Scientist: The target is an SCP2 domain-containing protein from Alphaproteobacteria, possibly just one domain of it. Its sequence is: MPSTEILDALNADPSVQRRLRFANCVFRIETGGDCWLLALQGGKVAPAPADAAADVTIRIAPEAWAAFQQPVPPPGCHDIYAMAETGRADVSGDFLTLFRYSYVLKDILQQLATGRMFG

The starting design is a 91-residue minibinder: SIEISEEAKEALRFALGDNDDDELIERLARKILKRLKKVYDRYKSAIKGLRVFQRIVKKVALEEGVKEENIGSMMDIPVVAGTLLQDALNQ

Predicted complex (target, then binder):
């Protein structure tokens, strides 16, 4: 499960609040042996209930997840679209939901993965 | 005709630098959606569809007189396409 301290920091960020204002979806993120179920709802990001159905599932190859966590990720591993376009991540589910939130999700995953807070 | 949601209009306002010209926002939303619908079925399940949709949003905004410096980053443009297409699918 992602750090509650970092989730609290994300939820205090006005940019995250605005970009998620109309959100009502669940992302399942499978990384390096972990599985995160993230609810994006009403301007916030939180762990989803364990039995929640995911609208989008993103399965990131372990080596890509490790590269994404580096301070300067290499090309092809620097965001969700790059990983998906190059076969380093598999995306299934509702692609419109992915298109709507993929960039805010990238920022969220960067903070959760590296432990850094943006803002 | 398709109802354009407040979510889609807000996304478009944000992508255009918090543009508050409601007539422009409505016109852009409808023109963008019209173009997106022509290609949606071809690209709806492909990651590369994001880039196609982004280009359409930017192209229509430029054609309607929005200056390039007032068009938001790539992060804002996919939200516009996604919300407009979702509006169409919900109706």
């Amino acid at each position: 499960m992602p750090s509650t301290e970092i989730l609290d920091a994300l939820n205090a960020d006005p940019s995250v609040q605005r970009r998620l204002r109309f959100a009502n979806c669940v992302f399942r993120i499978e990384t390096g042996g972990d599985c995160w179920l993230l609810a994006l709802q009403g301007g916030k990001v939180a762990p989803a209930p364990a039995d929640a159905a995911a609208d989008v599932t993103i399965r990131i190859a372990p080596e890509a997840w490790a590269a994404f966590q580096q301070p300067v990720p290499p090309p092809g591993c620097h965001d969700i679209y790059a990983m998906a376009e190059t076969g380093r991540a598999d995306v299934s589910g509702d692609f419109l939901t992915l298109f709507r939130y993929s960039y805010v999700l990238k920022d969220i995953l960067q903070q959760l993965a590296t432990g850094r807070m943006f803002g | 005709s398709i109802e354009i949601s407040e979510e889609a209009k807000e996304a478009l306002r944000f992508a255009l630098g918090d543009n508050d010209d409601d007539e422009l926002i409505e016109r852009l939303a409808r023109k963008i959606l019209k173009r997106l619908k022509k290609v949606y079925d071809r690209y709806k399940s492909a990651i590369k569809g994001l880039r196609v949709f982004q280009r359409i949003v930017k192209k229509v905004a430029l054609e309607e007189g929005v200056k390039e410096e007032n068009i938001g980053s790539m992060m804002d443009i996919p939200v516009v396409a996604g919300t407009l297409l979702q509006d169409a699918l919900n109706q």

What is the site like?

Colleague: It is mostly helical. The target presents an aromatic and aliphatic surface, including Y81, F95, L96, F99 and Y103, along with charged residues such as R18, R21, E85 and R100. The structures are modelled, so every effect on binding is a prediction, not a measurement.

Scientist: Take E6M/A46V. Binder E6, in helix 1, grazes target F22, and A46, in helix 3, grazes target F95 and F99. What happens?

Colleague: The design ranks about level, so the start remains the incumbent. M6 and V46 only brush those same residues, which suggests the added hydrophobic surface finds little to bury itself against.

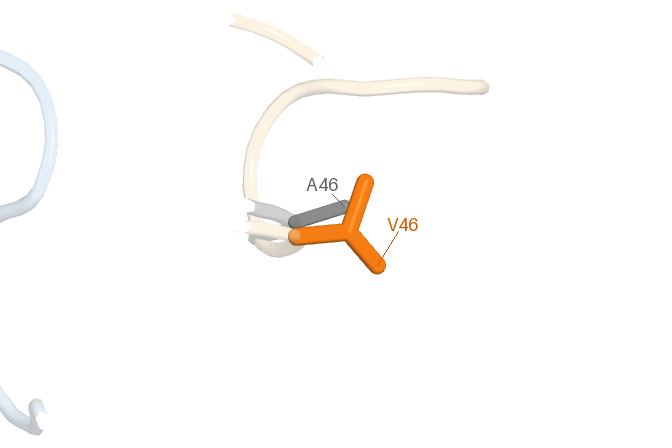
A46V, with the old side chain gray and the new one orange; target residues are blue in close-ups, but none is near enough here. These views use one predicted model apiece and draw its polar contacts as dashes; the text goes by what most predictions agree on, which may be fewer bonds.

Scientist: What about I47L/T83I? Binder I47, in helix 3, rests against target Y81, A84, E85, V91 and F95, and T83, in helix 4, against target R100.

Colleague: It comes out behind in the prediction. L47 loses E85 and V91, while I83 still meets R100. Leucine's branching may fit less well, though either edit could be responsible.

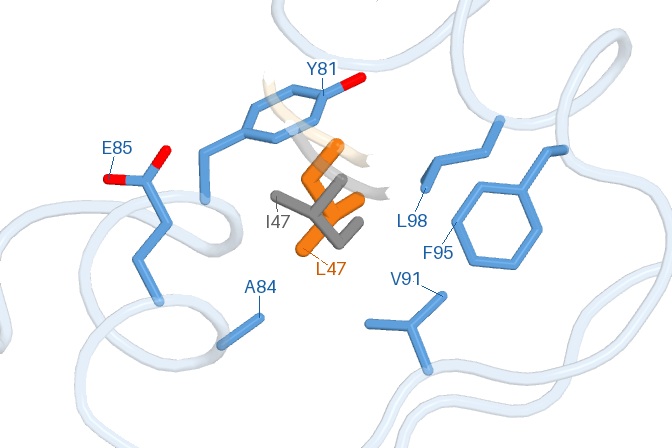
I47L among target Y81, A84, E85, V91, F95 and L98.

Scientist: And P78A? That proline in the binder's helix 4 lies against target Y103.

Colleague: This ranks higher and becomes the incumbent. A78 only skims target F99 and S102, but binder M75 gains target Y81 and S102, and binder D76 forms a salt bridge with target R19. Removing proline may let the helix settle differently, benefiting its neighbours.

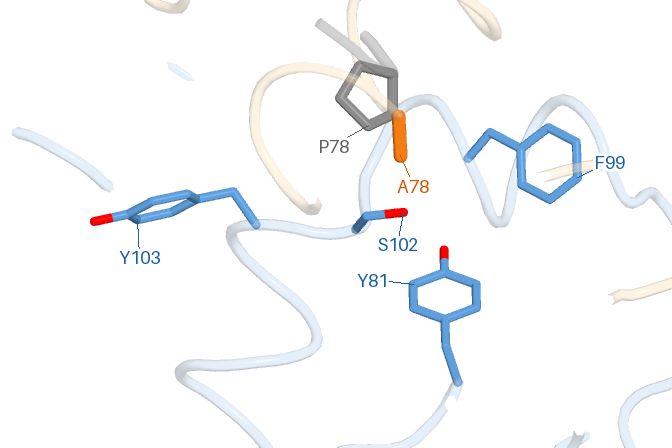
P78A beside target Y81, F99, S102 and Y103.

Scientist: S73T changes a binder loop residue that lightly touches target Y103. How does it fare?

Colleague: It comes out far ahead in the prediction, so the incumbent now carries S73T/P78A. T73 has no stable contact with the target. Nearby, however, binder M75 reaches target K106, binder A78 meets target Y81, and binder D76 trades its salt bridge for a hydrogen bond to target Y103. The effect looks indirect: branched threonine may restrict the loop and reposition helix 4.

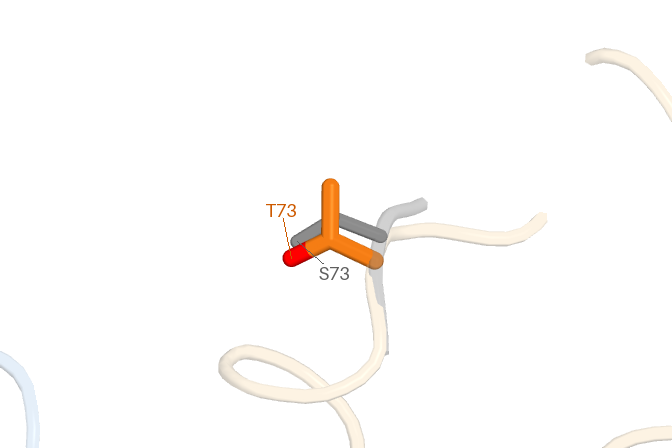
S73T, with the old binder laid onto the new pose and no target residue near enough to draw.

Scientist: Consider A78P/V79S, in helix 4. Binder A78 now sits against target Y81 and F99, and V79 against target Y103.

Colleague: That design ranks far lower. P78 only brushes target F99 and S102. S79 leaves Y103 for target R100 and makes a backbone hydrogen bond with F99, while D76 loses its hydrogen bond. Restoring proline plausibly undoes the earlier gain, but the serine's share cannot be separated.

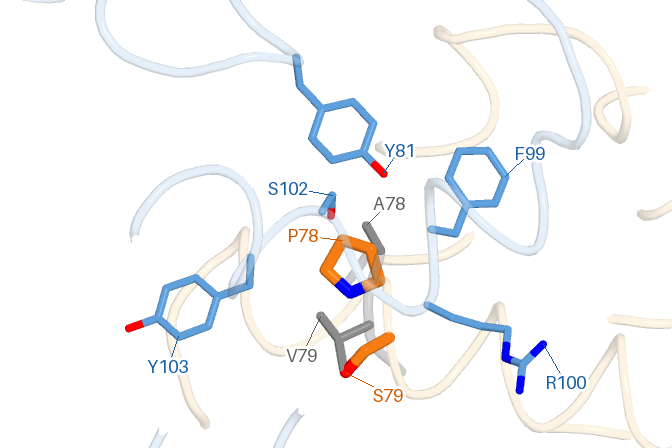
A78P/V79S with target Y81, F99, R100, S102 and Y103.

Scientist: What does E7Q/F53H do? Binder E7, in helix 1, forms a salt bridge with target R100, and F53, in helix 3, contacts target F99.

Colleague: It falls far behind in the prediction, and the binder has no reliable placement from which to read contacts. Neutralising the glutamate and putting a more polar ring beside F99 could each contribute.

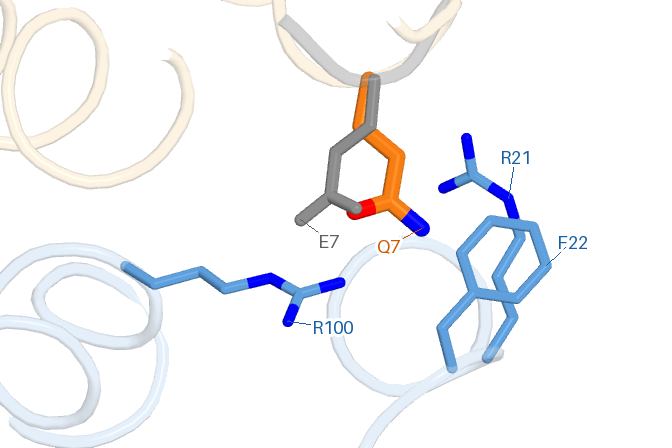
E7Q laid onto the earlier design's pose, near target R21, F22 and R100.

Scientist: How about A46V alone? In this incumbent, binder A46 just grazes target F95.

Colleague: It ranks far lower, although it made little difference alongside E6M in the starting design. V46 skims target F95 and F99, while binder M75, A78 and V79 all lose some packing. Perhaps the present pose has less room for a branched side chain; an edit's effect can depend on its background.

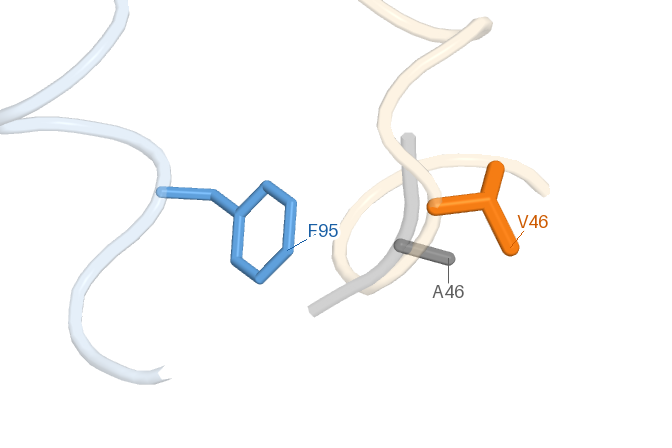
A46V next to target F95.

Scientist: And E10V/G82L? Binder E10, in helix 1, makes salt bridges with target R18 and R21. G82, in helix 4, lightly touches target L96, F99 and R100.

Colleague: The prediction puts it far behind, with no trustworthy pose. Valine cannot pair with arginine, and leucine may crowd a spot where glycine allows a close approach. Neither effect is isolated.

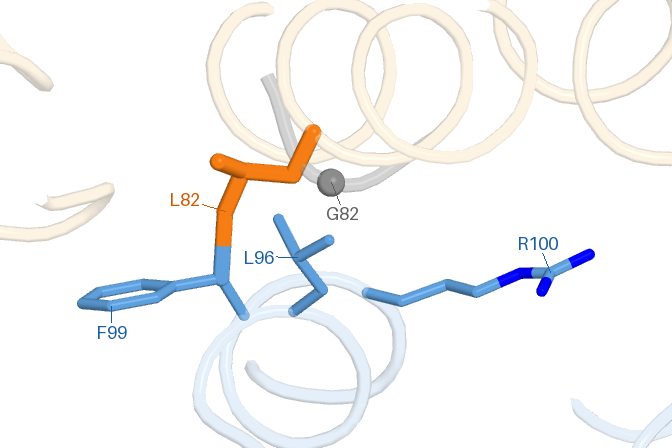
G82L facing target L96, F99 and R100.

Scientist: R51M replaces the binder's helix 3 arginine, which pairs with target E85. Where does that land?

Colleague: Far below the incumbent. M51 makes no lasting target contact, the pose shifts, and binder M75 loses target Y81, S102 and K106. The salt bridge probably helps hold the whole binder in register.

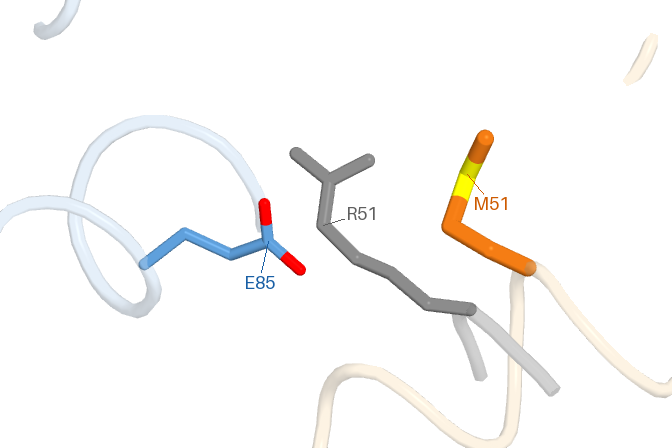
R51M opposite target E85.

Scientist: What of E10K, at the binder glutamate that pairs with target R18 and R21?

Colleague: It ranks far lower. K10 lies against target F22 instead, and helix 4 loses contacts, including the D76 hydrogen bond. The arginines likely repel a positive side chain.

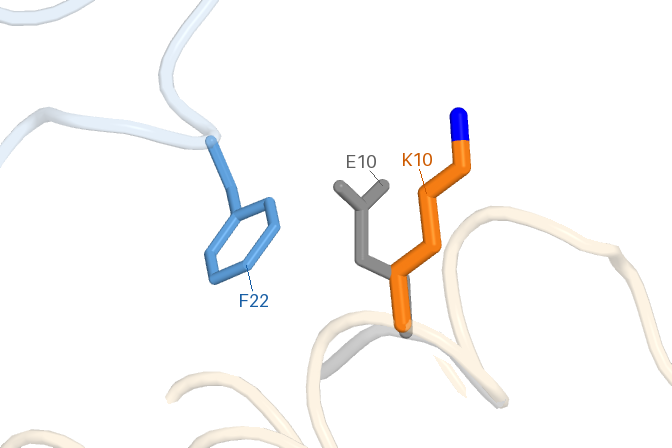
E10K beside target F22, with the old binder laid onto the new pose.

Scientist: Then F53W, where the binder's phenylalanine rests on target F99?

Colleague: That comes out far behind in the prediction. W53 keeps F99 and adds target L96, while binder A78 loses target Y81. The contacts don't readily explain so large a drop.

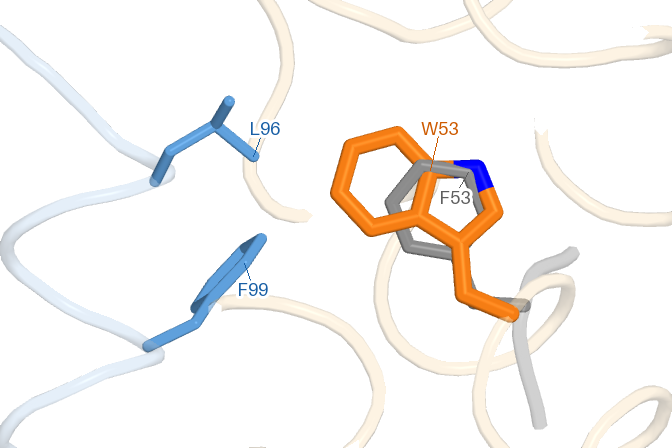
F53W with target L96 and F99.

Scientist: How does E7M do? Binder E7 is the partner of target R100.

Colleague: It ranks far lower, and its placement is too uncertain to describe. As a lone edit, it points to E7 itself. A need for negative charge here would also fit the design containing E7Q.

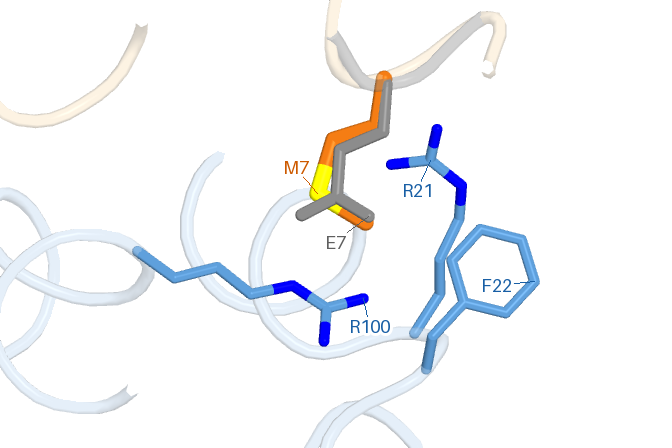
E7M laid onto the earlier design's pose, near target R21, F22 and R100.

Scientist: Take E10M/F53Y. Binder E10 pairs with target R18 and R21, and F53 meets target F99.

Colleague: This comes out behind in the prediction. M10 settles against target F22 without the salt bridges, Y53 keeps F99, and binder A78 loses its packing. The missing charge is a likely cause, though tyrosine's part is unknown.

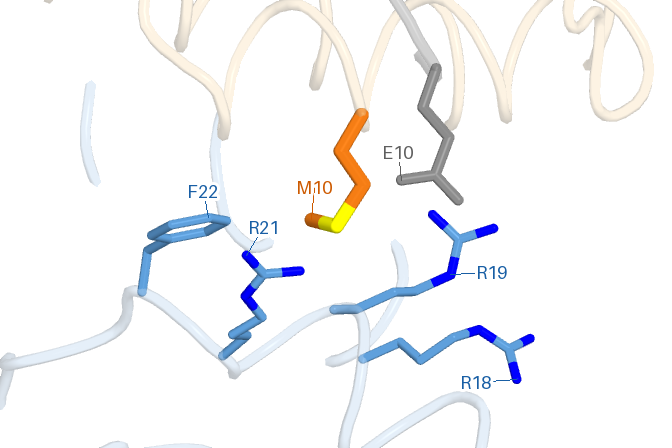
E10M among target R18, R19, R21 and F22.

Scientist: And E10L by itself, replacing that same partner of target R18 and R21?

Colleague: It ranks far lower. L10 only brushes target R21 and F22, and binder A78 and V79 lose packing. Every replacement so far at this position removes the acid, which appears to be what the arginines favor.

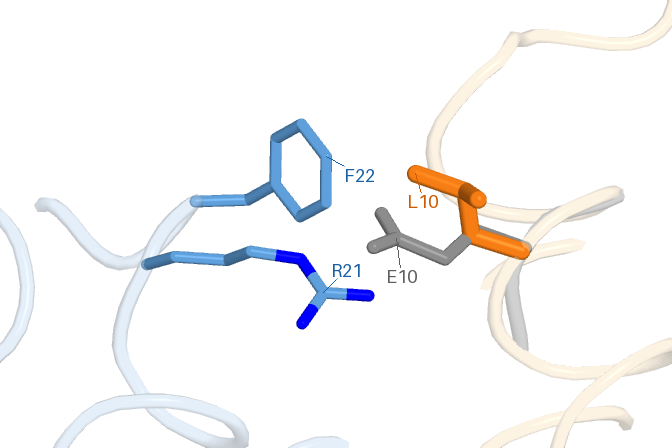
E10L near target R21 and F22, with the old binder laid onto the new pose.

Scientist: What about K44H/L89K? Binder K44, in a loop, grazes target F95, and L89, in helix 4, lies against target L96.

Colleague: The design ranks lower. H44 still grazes F95, whereas K89 scarcely reaches L96. Lysine is probably a poorer partner for that leucine, but the histidine may matter too.

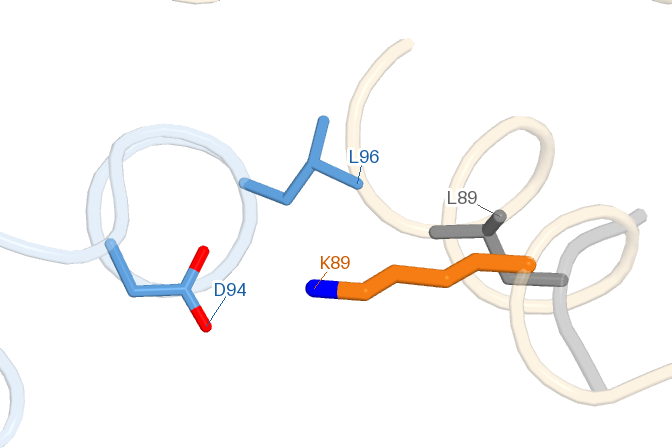
L89K beside target D94 and L96.

Scientist: How does F14E/G49A fare? Binder F14, in helix 1, currently rests on target Y103, and G49, in helix 3, has no consistent target contact.

Colleague: It comes out ahead in the prediction, and both edits join the incumbent. E14 forms salt bridges with target R18 and R19, A49 meets target F95, and binder A46 gains target V91. Charge pairing may help, as may alanine's small hydrophobic surface and preference for helices; neither edit can take sole credit.

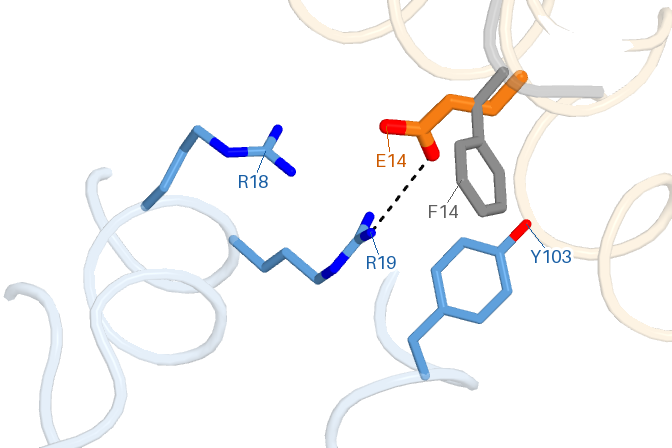
F14E with target R18, R19 and Y103.

Scientist: And A46R? Binder A46 now nestles against target V91, F95 and F99.

Colleague: It ranks far lower. R46 only skims F99, and binder A49 loses F95. A long, charged side chain seems ill suited to this hydrophobic spot, where even valine ranks lower as a lone edit.

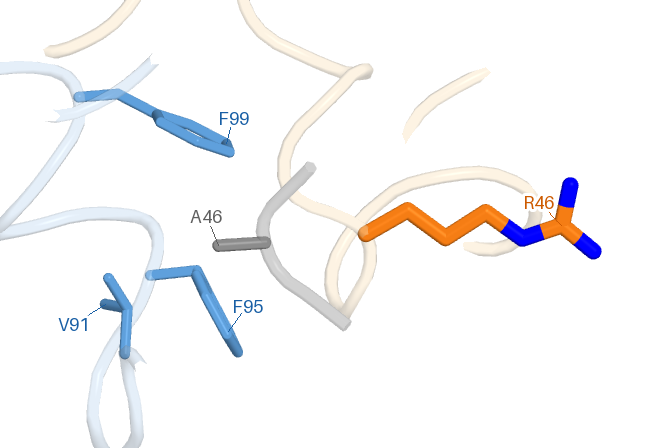
A46R facing target V91, F95 and F99.

Scientist: Which design is best overall?

Colleague: The one carrying F14E/G49A/S73T/P78A. It ranks far higher than the start, and its interface is predicted with confidence. Its sequence is: SIEISEEAKEALREALGDNDDDELIERLARKILKRLKKVYDRYKSAIKALRVFQRIVKKVALEEGVKEENIGTMMDIAVVAGTLLQDALNQ

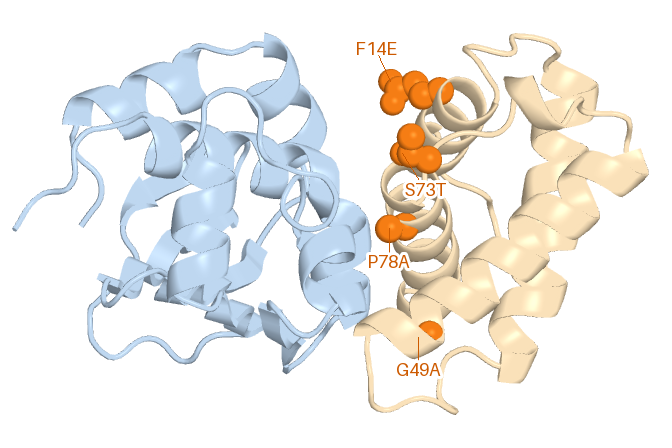
The whole final complex, with the target pale blue, the binder pale orange and the side chains that differ from the start as orange spheres.

Scientist: So what does this target want from a binder?

Colleague: The predictions favor hydrophobic packing flanked by matched charges. Acids at binder positions 7, 10 and 14 meet target R100, R18, R21 and R19, with the clearest evidence for E7 and E10. Binder R51 supplies the positive partner for target E85.

On the hydrophobic surface, they favor small side chains at binder positions 46 and 78, and possibly alanine at 49. Binder L50 and F53 cover target F99, while M75 and V79 lie against target Y103. Threonine at binder position 73 seems to support that packing indirectly.

They argue against removing the paired charges, enlarging A46, or placing tryptophan at 53 or proline at 78. Leucine at 47 or 82, serine at 79 and lysine at 89 are also suspect, though each appears only alongside another edit.